Mutating a nanobody against a Streptomyces DUF6197 protein

The target is a DUF6197 family protein from Streptomyces. Its site combines helices and loops, with hydrophobic side chains lying among charged ones.

Target sequence: MPSTHRVLRRMATVINTHGLHRGEQFAAHGPTDALDICAIAYIVAEDRPAPAVFFNDEVASFELIEASDRAMAAIRAISAALDTEPCDTNGGPDYIEHVSNWAATPPIGATEPPTTSEVIGRILRAADSIARDHTLPPHHHAA

Starting nanobody (VHH): QVQLQESGGGLVQPGGSLRLSCAASGTLVRNSALGWYRQAPGKERELVASIDVRSFKLYAESVEGRFTISRDNVKNTLYLQMNSLKPEDTAMYYCRDFNTDSWGQGTQVTVSS

Predicted starting complex, target first:
């Protein structure tokens, strides 16, 4: 299983290269090839190109991303690093909405969403936090 | 029935270049999410590059800046341009169509001096 901090670091690289999609769906037609932050989590975690549903079926896209344990681990790690809590949808926390909304919309009292650099910075801090939690403790017997 | 056939592999010196081709039939590359994978002896098959239906390109970190994935919709063919080849790039290279989960037979790339 690829480690969550490695997925988060690769997401930062992809976002730096391609930017973020902040509109409807997880991807859009237009002059950029950018993807939603949670769509990026999925393609990085699953090592595959964006599926067609990301462009035309939001419900199927949610279901596909939720079905990826690796993508959801990264999304939950980002969600945990935010200053807000996820809303409940369908009887549980909606981590995908929490992270996508944070990256795409202005917070209360602001006129602009977080910049791409601010998104990358938050992802890298989440990655660093996860990496520290996975170090081998000196008091455990190794291998 | 989807069929994928790779070609363009061979023996090349470090620093050299190759272009791999993946000829597709039974599907249209313009409508497909496609990728190149490689498998070196004793290692797991790994993604090298992929391209989605909007031409979003994703590369393995080890090949970023050296390899370019592309497609030709007229010839119905996927390409991998490999530049600045290193011995670590030695592997069997496979083409994959994600829409049908189809694989080619592979083409060998060997980089040695």
């Amino acid at each position: 299983m690829p480690s969550t901090h490695r997925v988060l670091r690769r997401m930062a690289t992809v976002i730096n290269t391609h930017g973020l999609h902040r509109g409807e769906q997880f991807a859009a037609h237009g002059p950029t090839d950018a993807l939603d932050i949670c769509a990026i989590a999925y393609i990085v975690a699953e090592d595959r190109p964006a599926p067609a549903v990301f462009f035309n079926d939001e419900v199927a896209s949610f279901e596909l991303i939720e079905a990826s344990d690796r993508a959801m681990a990264a999304i939950r790690a980002i969600s945990a690093a935010l200053d807000t809590e996820p809303c409940d949808t369908n009887g549980g926390p909606d981590y995908i909405e929490h992270v996508s909304n944070w990256a795409a919309t202005p917070p209360i009292g602001a006129t602009e969403p977080p910049t791409t650099s601010e998104v990358i910075g938050r992802i890298l801090r989440a990655a660093d936090s996860i990496a520290r939690d996975h170090t081998l403790p000196p008091h455990h017997h190794a291998a | 029935q989807v069929q994928l056939q790779e070609s363009g592999g061979g023996l090349v010196q470090p620093g050299g270049s190759l272009r791999l081709s993946c000829a597709a039939s039974g599907t249209l590359v313009r409508n497909s999410a496609l990728g190149w994978y490689r498998q070196a002896p004793g290692k797991e098959r790994e993604l090298v590059a992929s391209i989605d239906v909007r031409s979003f390109k994703l590369y393995a970190e080890s090949v970023e800046g050296r390899f370019t994935i592309s497609r030709d919709n007229v010839k119905n063919t996927l390409y991998l341009q490999m530049n600045s080849l290193k011995p670590e790039d030695t592997a069997m290279y496979y083409c994959r169509d994600f829409n049908t989960d189809s694989w080619g037979q592979g083409t060998q790339v060997t980089v040695s001096s």

Residues are numbered sequentially along each chain, not by an antibody scheme. All structures and outcomes here are computed, and none is measured.

At the start, the binder's CDR2 loop supplies most contacts, reaching target Val14, His18, Leu35 and Ile43 as well as Pro49 and Phe55. Binder Phe98, in CDR3, rests against target Arg48 and Pro49. Each variant is made from, and compared with, the parent sequence, meaning the best design so far.

1. In this model, Arg54 to Asn appears to leave the binder better at binding the target. In CDR2, arginine simply lies against target Phe55. Asparagine keeps that contact and hydrogen-bonds to the backbone of target Ala28, Gly30 and Thr32, suggesting that a short amide suits this loop. The mutation is kept.

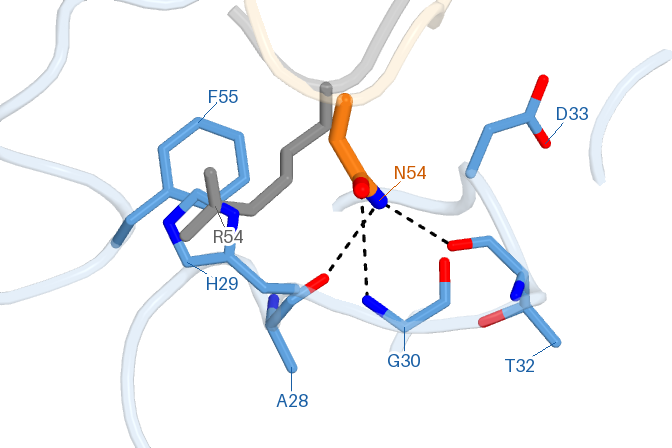
Arg54 to Asn near target Ala28, Gly30, Thr32 and Phe55, with the old side chain gray, the new one orange and target residues blue. Here and below, any dashes link polar atoms that lie close in one sampled model; some don't hold up in repeat predictions, and the text doesn't count them.

2. Grafting Leu34 to Met, Asn54 to Arg and Asn99 to Asp onto the parent sequence loosens its predicted grip. Binder position 34 only grazes the target, and 99 has no steady contact. Arg54 now bonds to the target loop's backbone too, trading Gly30 for Asp33 and Ala34, while binder Asp52 loses target Ala50. Variant 1 makes arginine the likeliest cause, and the parent stays.

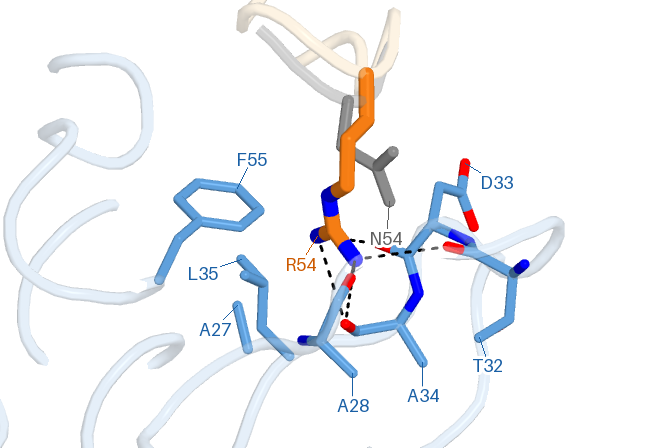
Asn54 to Arg beside target Ala28, Thr32, Asp33, Ala34 and Phe55.

3. Against the parent sequence, Tyr59 to Asn with Phe98 to Ile is predicted to give a far poorer binder. In the parent, Tyr59 brushes target Arg10 and Phe98 covers target Arg48 and Pro49. The variant cannot be placed reliably, so the loss of either aromatic ring could be responsible.

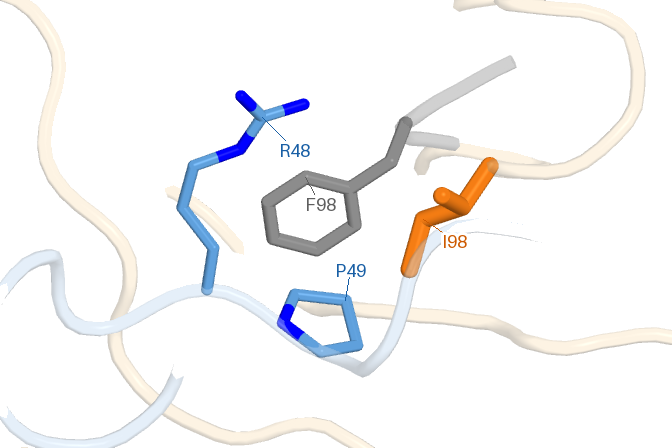
Phe98 to Ile with target Arg48 and Pro49.

4. The Phe98 to Tyr variant is about the same as the parent sequence in predicted binding. Both rings lie on target Arg48 and Pro49, and the hydroxyl seems to add little. Phe98 stays.

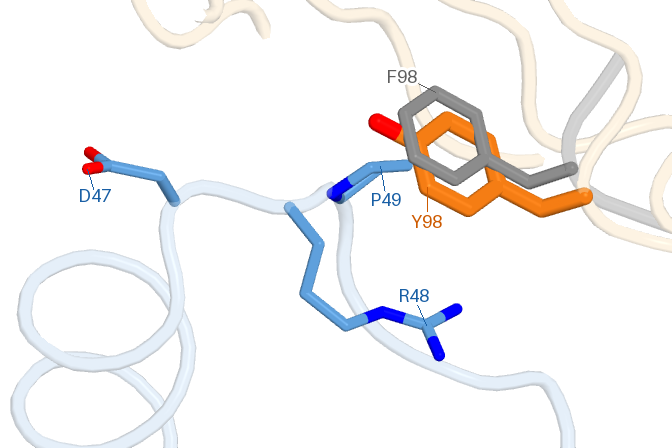
Phe98 to Tyr with target Asp47, Arg48 and Pro49.

5. For Asn54 to Phe, computed binding is much lower. The ring touches target Gly30, Pro31 and Phe55, but the bonds to the loop backbone disappear. A phenyl group cannot replace an amide's hydrogen bonds, and its bulk may also fit poorly.

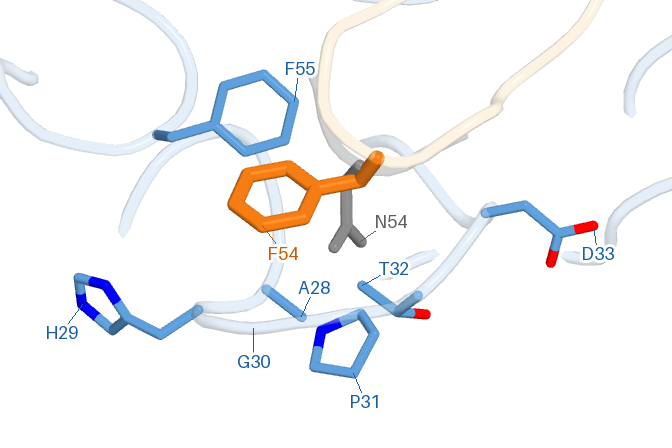
Asn54 to Phe near target Gly30, Pro31 and Phe55.

6. In this model, Lys57 to Asp appears to improve binding. This CDR2 position keeps its backbone hydrogen bond with target His18 and gains a further bond to that residue. A carboxylate can accept a hydrogen bond from histidine, which plausibly explains the gain. Asp57 joins the parent sequence.

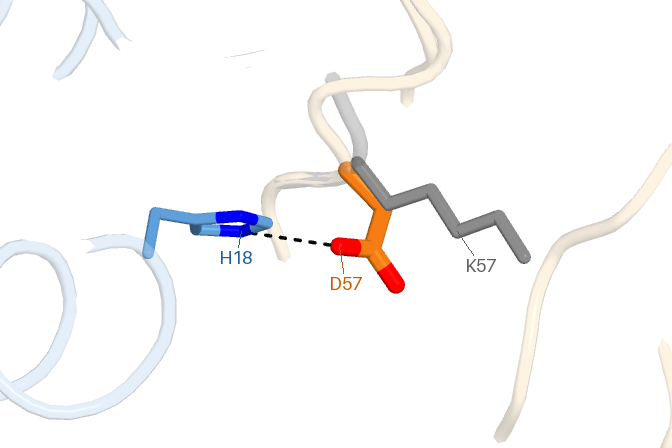
Lys57 to Asp beside target His18.

7. Introducing Asn54 to Asp greatly loosens the predicted grip. In this parent's model, Asn54 shows only its contact with target Phe55, and the variant has no dependable placement. Aspartate matches asparagine in size, but it is charged and cannot donate side-chain hydrogen bonds, probably a poor match for the loop's backbone carbonyls.

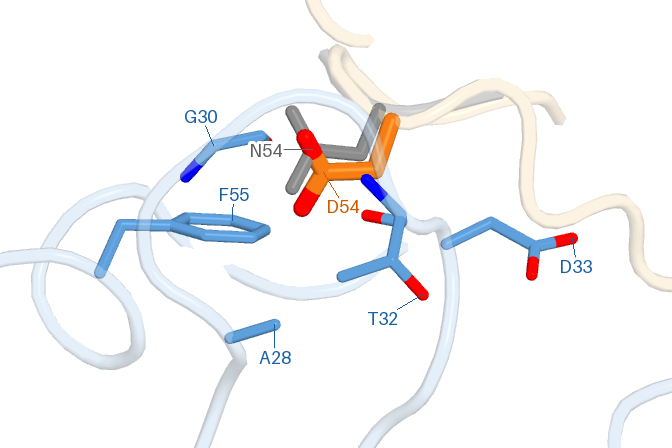
Asn54 to Asp, laid onto the earlier design's pose, near target Ala28, Gly30, Thr32 and Phe55.

8. Against the parent sequence, Phe56 to Met with Asn99 to Asp is predicted to make a better binder. In CDR2, methionine retains target His18, Asp33, Leu35 and Ile43 but gives up Val14 and Ile40. Binder Leu58 picks up target Val14, while binder Glu61 stops resting on target Arg10. Position 99 in CDR3 still lacks a steady contact. A flexible side chain may let its neighbours settle, but neither mutation is tested alone. Both are carried forward.

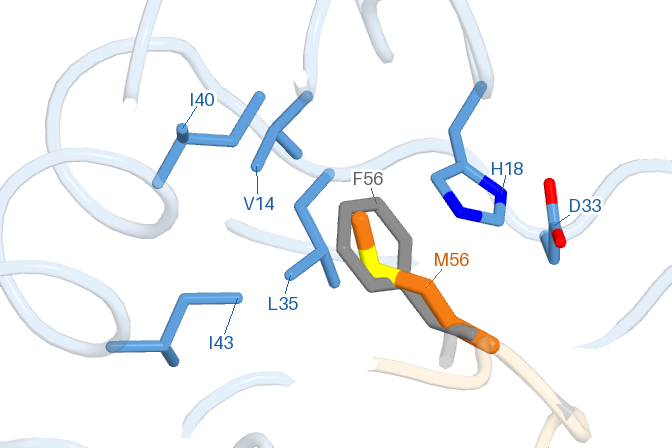
Phe56 to Met among target Val14, His18, Asp33, Leu35 and Ile43.

9. The variant with Val53 to Phe, Asn54 to Arg and Leu58 to Ile is predicted to be much weaker than the parent sequence. Phe53 still meets target Phe55, and Arg54 bonds to the same loop residues as asparagine, so those bonds alone do not ensure a good outcome. Ile58 loses target Val14, while binder Met56 shifts from target Ile43 to Val14 and Ala34. Added bulk or altered packing may be to blame.

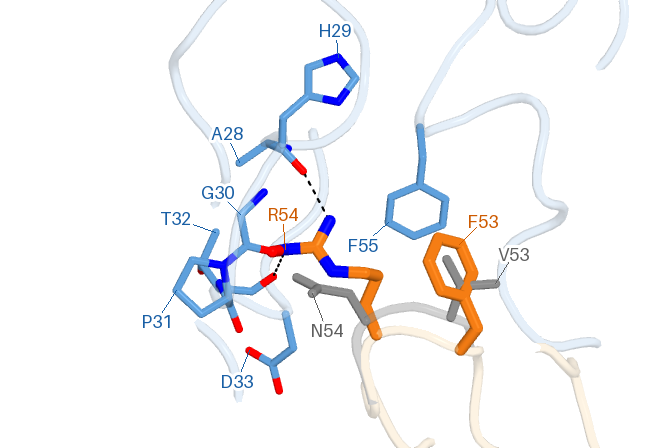
Asn54 to Arg and Val53 to Phe near target Ala28, Gly30, Thr32 and Phe55.

10. For Asp52 to Pro, expected binding is far lower. Asp52 sits against target Ala50, whereas the variant finds no convincing position on the target. Proline restricts the backbone and removes its amide hydrogen, which may distort CDR2.

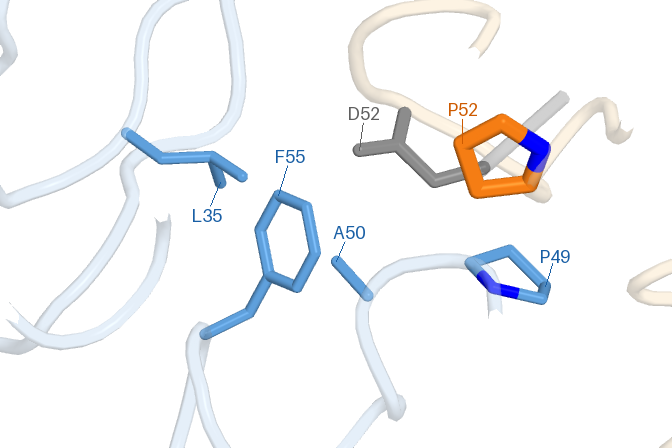
Asp52 to Pro with target Leu35, Pro49, Ala50 and Phe55.

11. In this model, Asn54 to Tyr, Ser55 to Phe and Tyr59 to Leu together appear to make binding much worse. Tyr54 exchanges the loop hydrogen bonds for contact with target Gly30 and Pro31. Binder position 55 goes from skimming target Asp33 to leaning on Pro31, and Leu59 preserves a backbone bond with target Arg10. The resemblance to variant 5 points to the ring at 54, without isolating it.

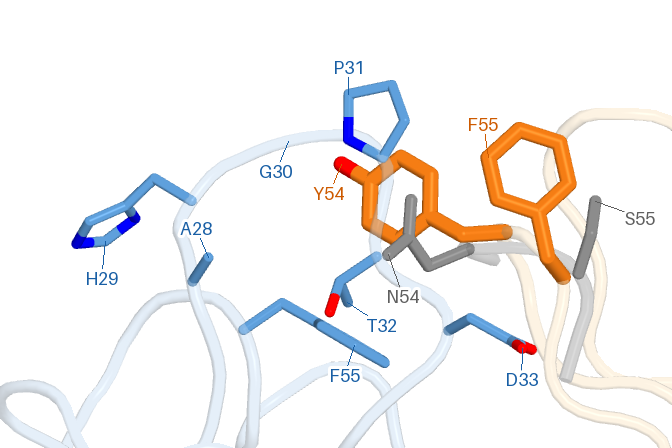
Asn54 to Tyr and Ser55 to Phe near target Gly30, Pro31 and Asp33.

12. Grafting Leu34 to Val, Asp57 to Lys and Phe98 to Glu onto the parent sequence sharply weakens its modelled grip. Position 34 stays peripheral. Glu98 forms a salt bridge with target Arg48, and binder Asp99 bonds to the backbone of target Ala52. However, Lys57 scarcely reaches target His18, binder Asn54 loses target Gly30, and binder Leu58 loses target Val14. The new polar contacts apparently cannot repay these losses and the missing ring.

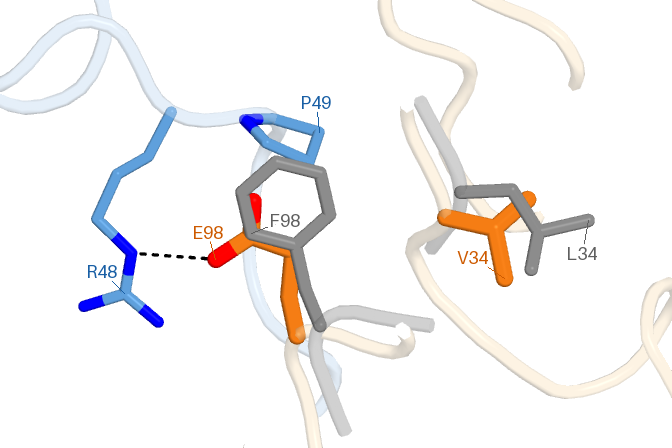
Phe98 to Glu and Leu34 to Val with target Arg48 and Pro49.

13. Against the parent sequence, Ile51 to Met is predicted to leave binding essentially unchanged. Either CDR2 residue only grazes target Pro49, so there is probably little to gain or lose. Ile51 stays.

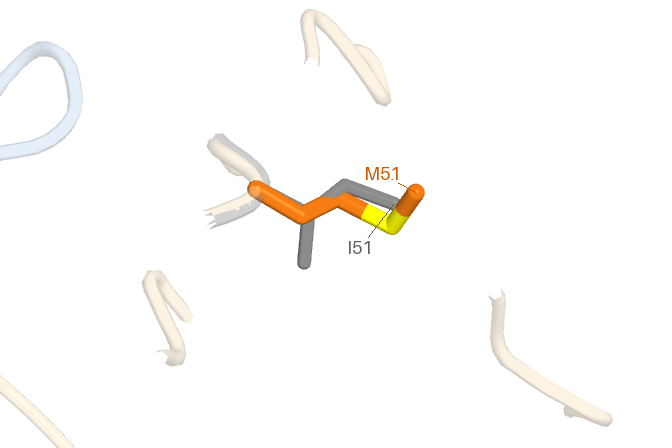
Ile51 to Met, with no target residue close enough to draw.

14. The variant with Asp52 to Val, Met56 to Thr and Phe98 to Tyr is computed to be a far weaker binder. It has no trustworthy pose in which to follow the parent's contacts. Since Tyr98 alone is tolerated in variant 4, suspicion falls on the branched residues replacing Asp52, by target Ala50, and Met56, by target His18 and Leu35.

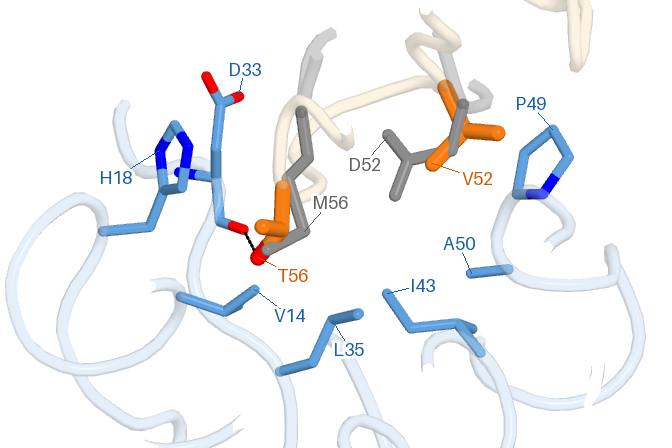
Met56 to Thr and Asp52 to Val with target His18, Leu35, Ile43 and Ala50.

15. For Met56 to Ser with Asp57 to Thr, predicted binding is much lower. Ser56 hydrogen-bonds to target Asp33 but abandons His18, Leu35 and Ile43. Thr57 keeps the backbone bond with target His18 and removes a negative charge near target Asp33, while binder Asn54 loses its bond to target Ala28. Lost hydrophobic contact probably outweighs any relief from repulsion.

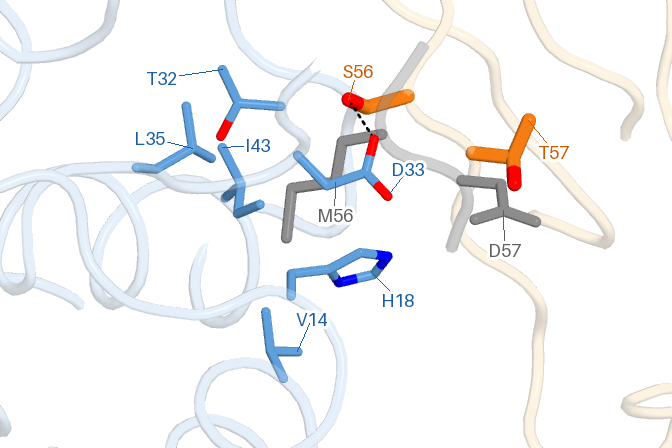
Met56 to Ser and Asp57 to Thr among target His18, Asp33, Leu35 and Ile43.

16. In this model, Ser55 to Thr with Leu58 to Arg appears to worsen binding. Position 55 remains marginal. Arg58 retains target Val14 and Ile43 and adds Val44, but brings a positive charge near target Arg10. Binder Asn54 also loses target Gly30, and binder Met56 loses target Ile43. Charge repulsion is a plausible contributor.

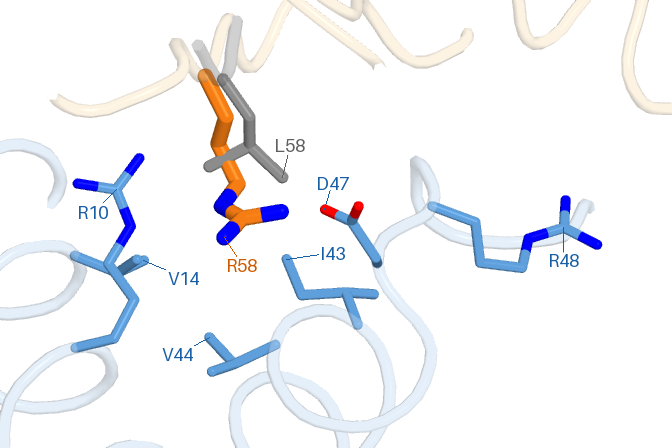
Leu58 to Arg near target Arg10, Val14, Ile43 and Val44.

17. Grafting Asn31 to Asp, Ala33 to Pro and Ser55 to Asp onto the parent sequence improves its predicted grip. In CDR1, position 31 begins to brush target Ala52 and position 33 stays on target Pro49. In CDR2, position 55 still just skims target Asp33. These contacts explain little, but binder Asp52 gains target Phe55 and binder Asn54 gains target His29, suggesting an indirect adjustment of the loops. All three mutations are kept, with no separate credit.

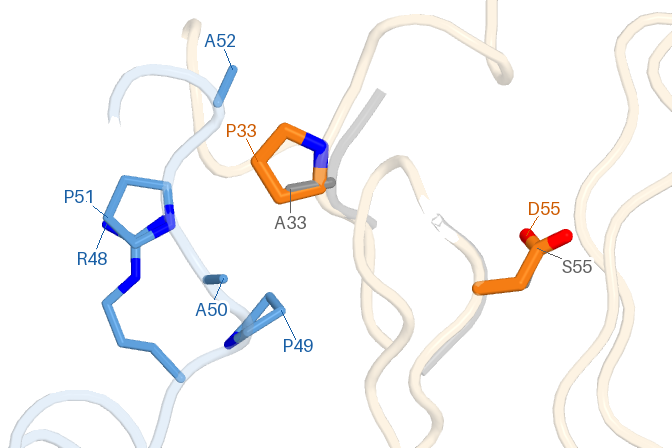
Ala33 to Pro and Ser55 to Asp with target Arg48, Pro49, Ala50 and Ala52.

Variant 17 is the best design overall, with a confidently modelled interface and far better predicted binding than the start. It carries Asn31 to Asp, Ala33 to Pro, Arg54 to Asn, Ser55 to Asp, Phe56 to Met, Lys57 to Asp and Asn99 to Asp.

Final sequence: QVQLQESGGGLVQPGGSLRLSCAASGTLVRDSPLGWYRQAPGKERELVASIDVNDMDLYAESVEGRFTISRDNVKNTLYLQMNSLKPEDTAMYYCRDFDTDSWGQGTQVTVSS

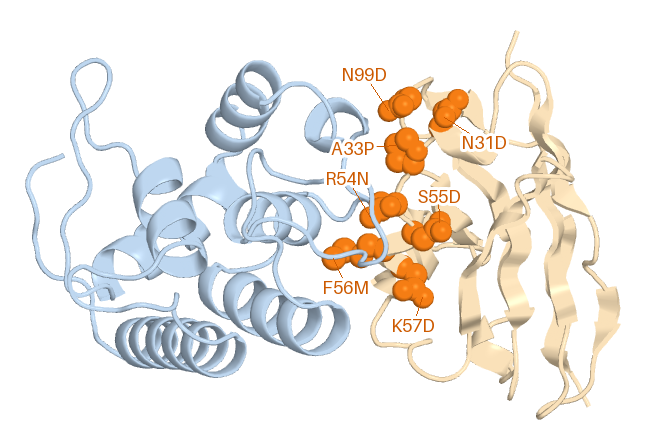
The final complex, with the target pale blue, the binder pale orange and side chains that differ from the start as orange spheres.

The predictions favor an interface carried by CDR2. The clearest preferences are a small neutral amide at binder position 54, facing the target backbone from Ala28 to Thr32, and aspartate over lysine at 57, beside target His18. Combined mutations suggest that 56 and 58 need hydrophobic side chains such as methionine and leucine, to cover target Leu35, Val14 and Ile43. They also support an aromatic ring at 98, over target Arg48 and Pro49. Binder Asp31, Pro33 and Asp55 are favored as a set.

The predictions disfavor arginine, aspartate or an aromatic ring at 54, and proline at 52. Less certainly, they argue against short polar residues at 56, a positive charge at 58, and giving up the ring at 98, even for a salt bridge.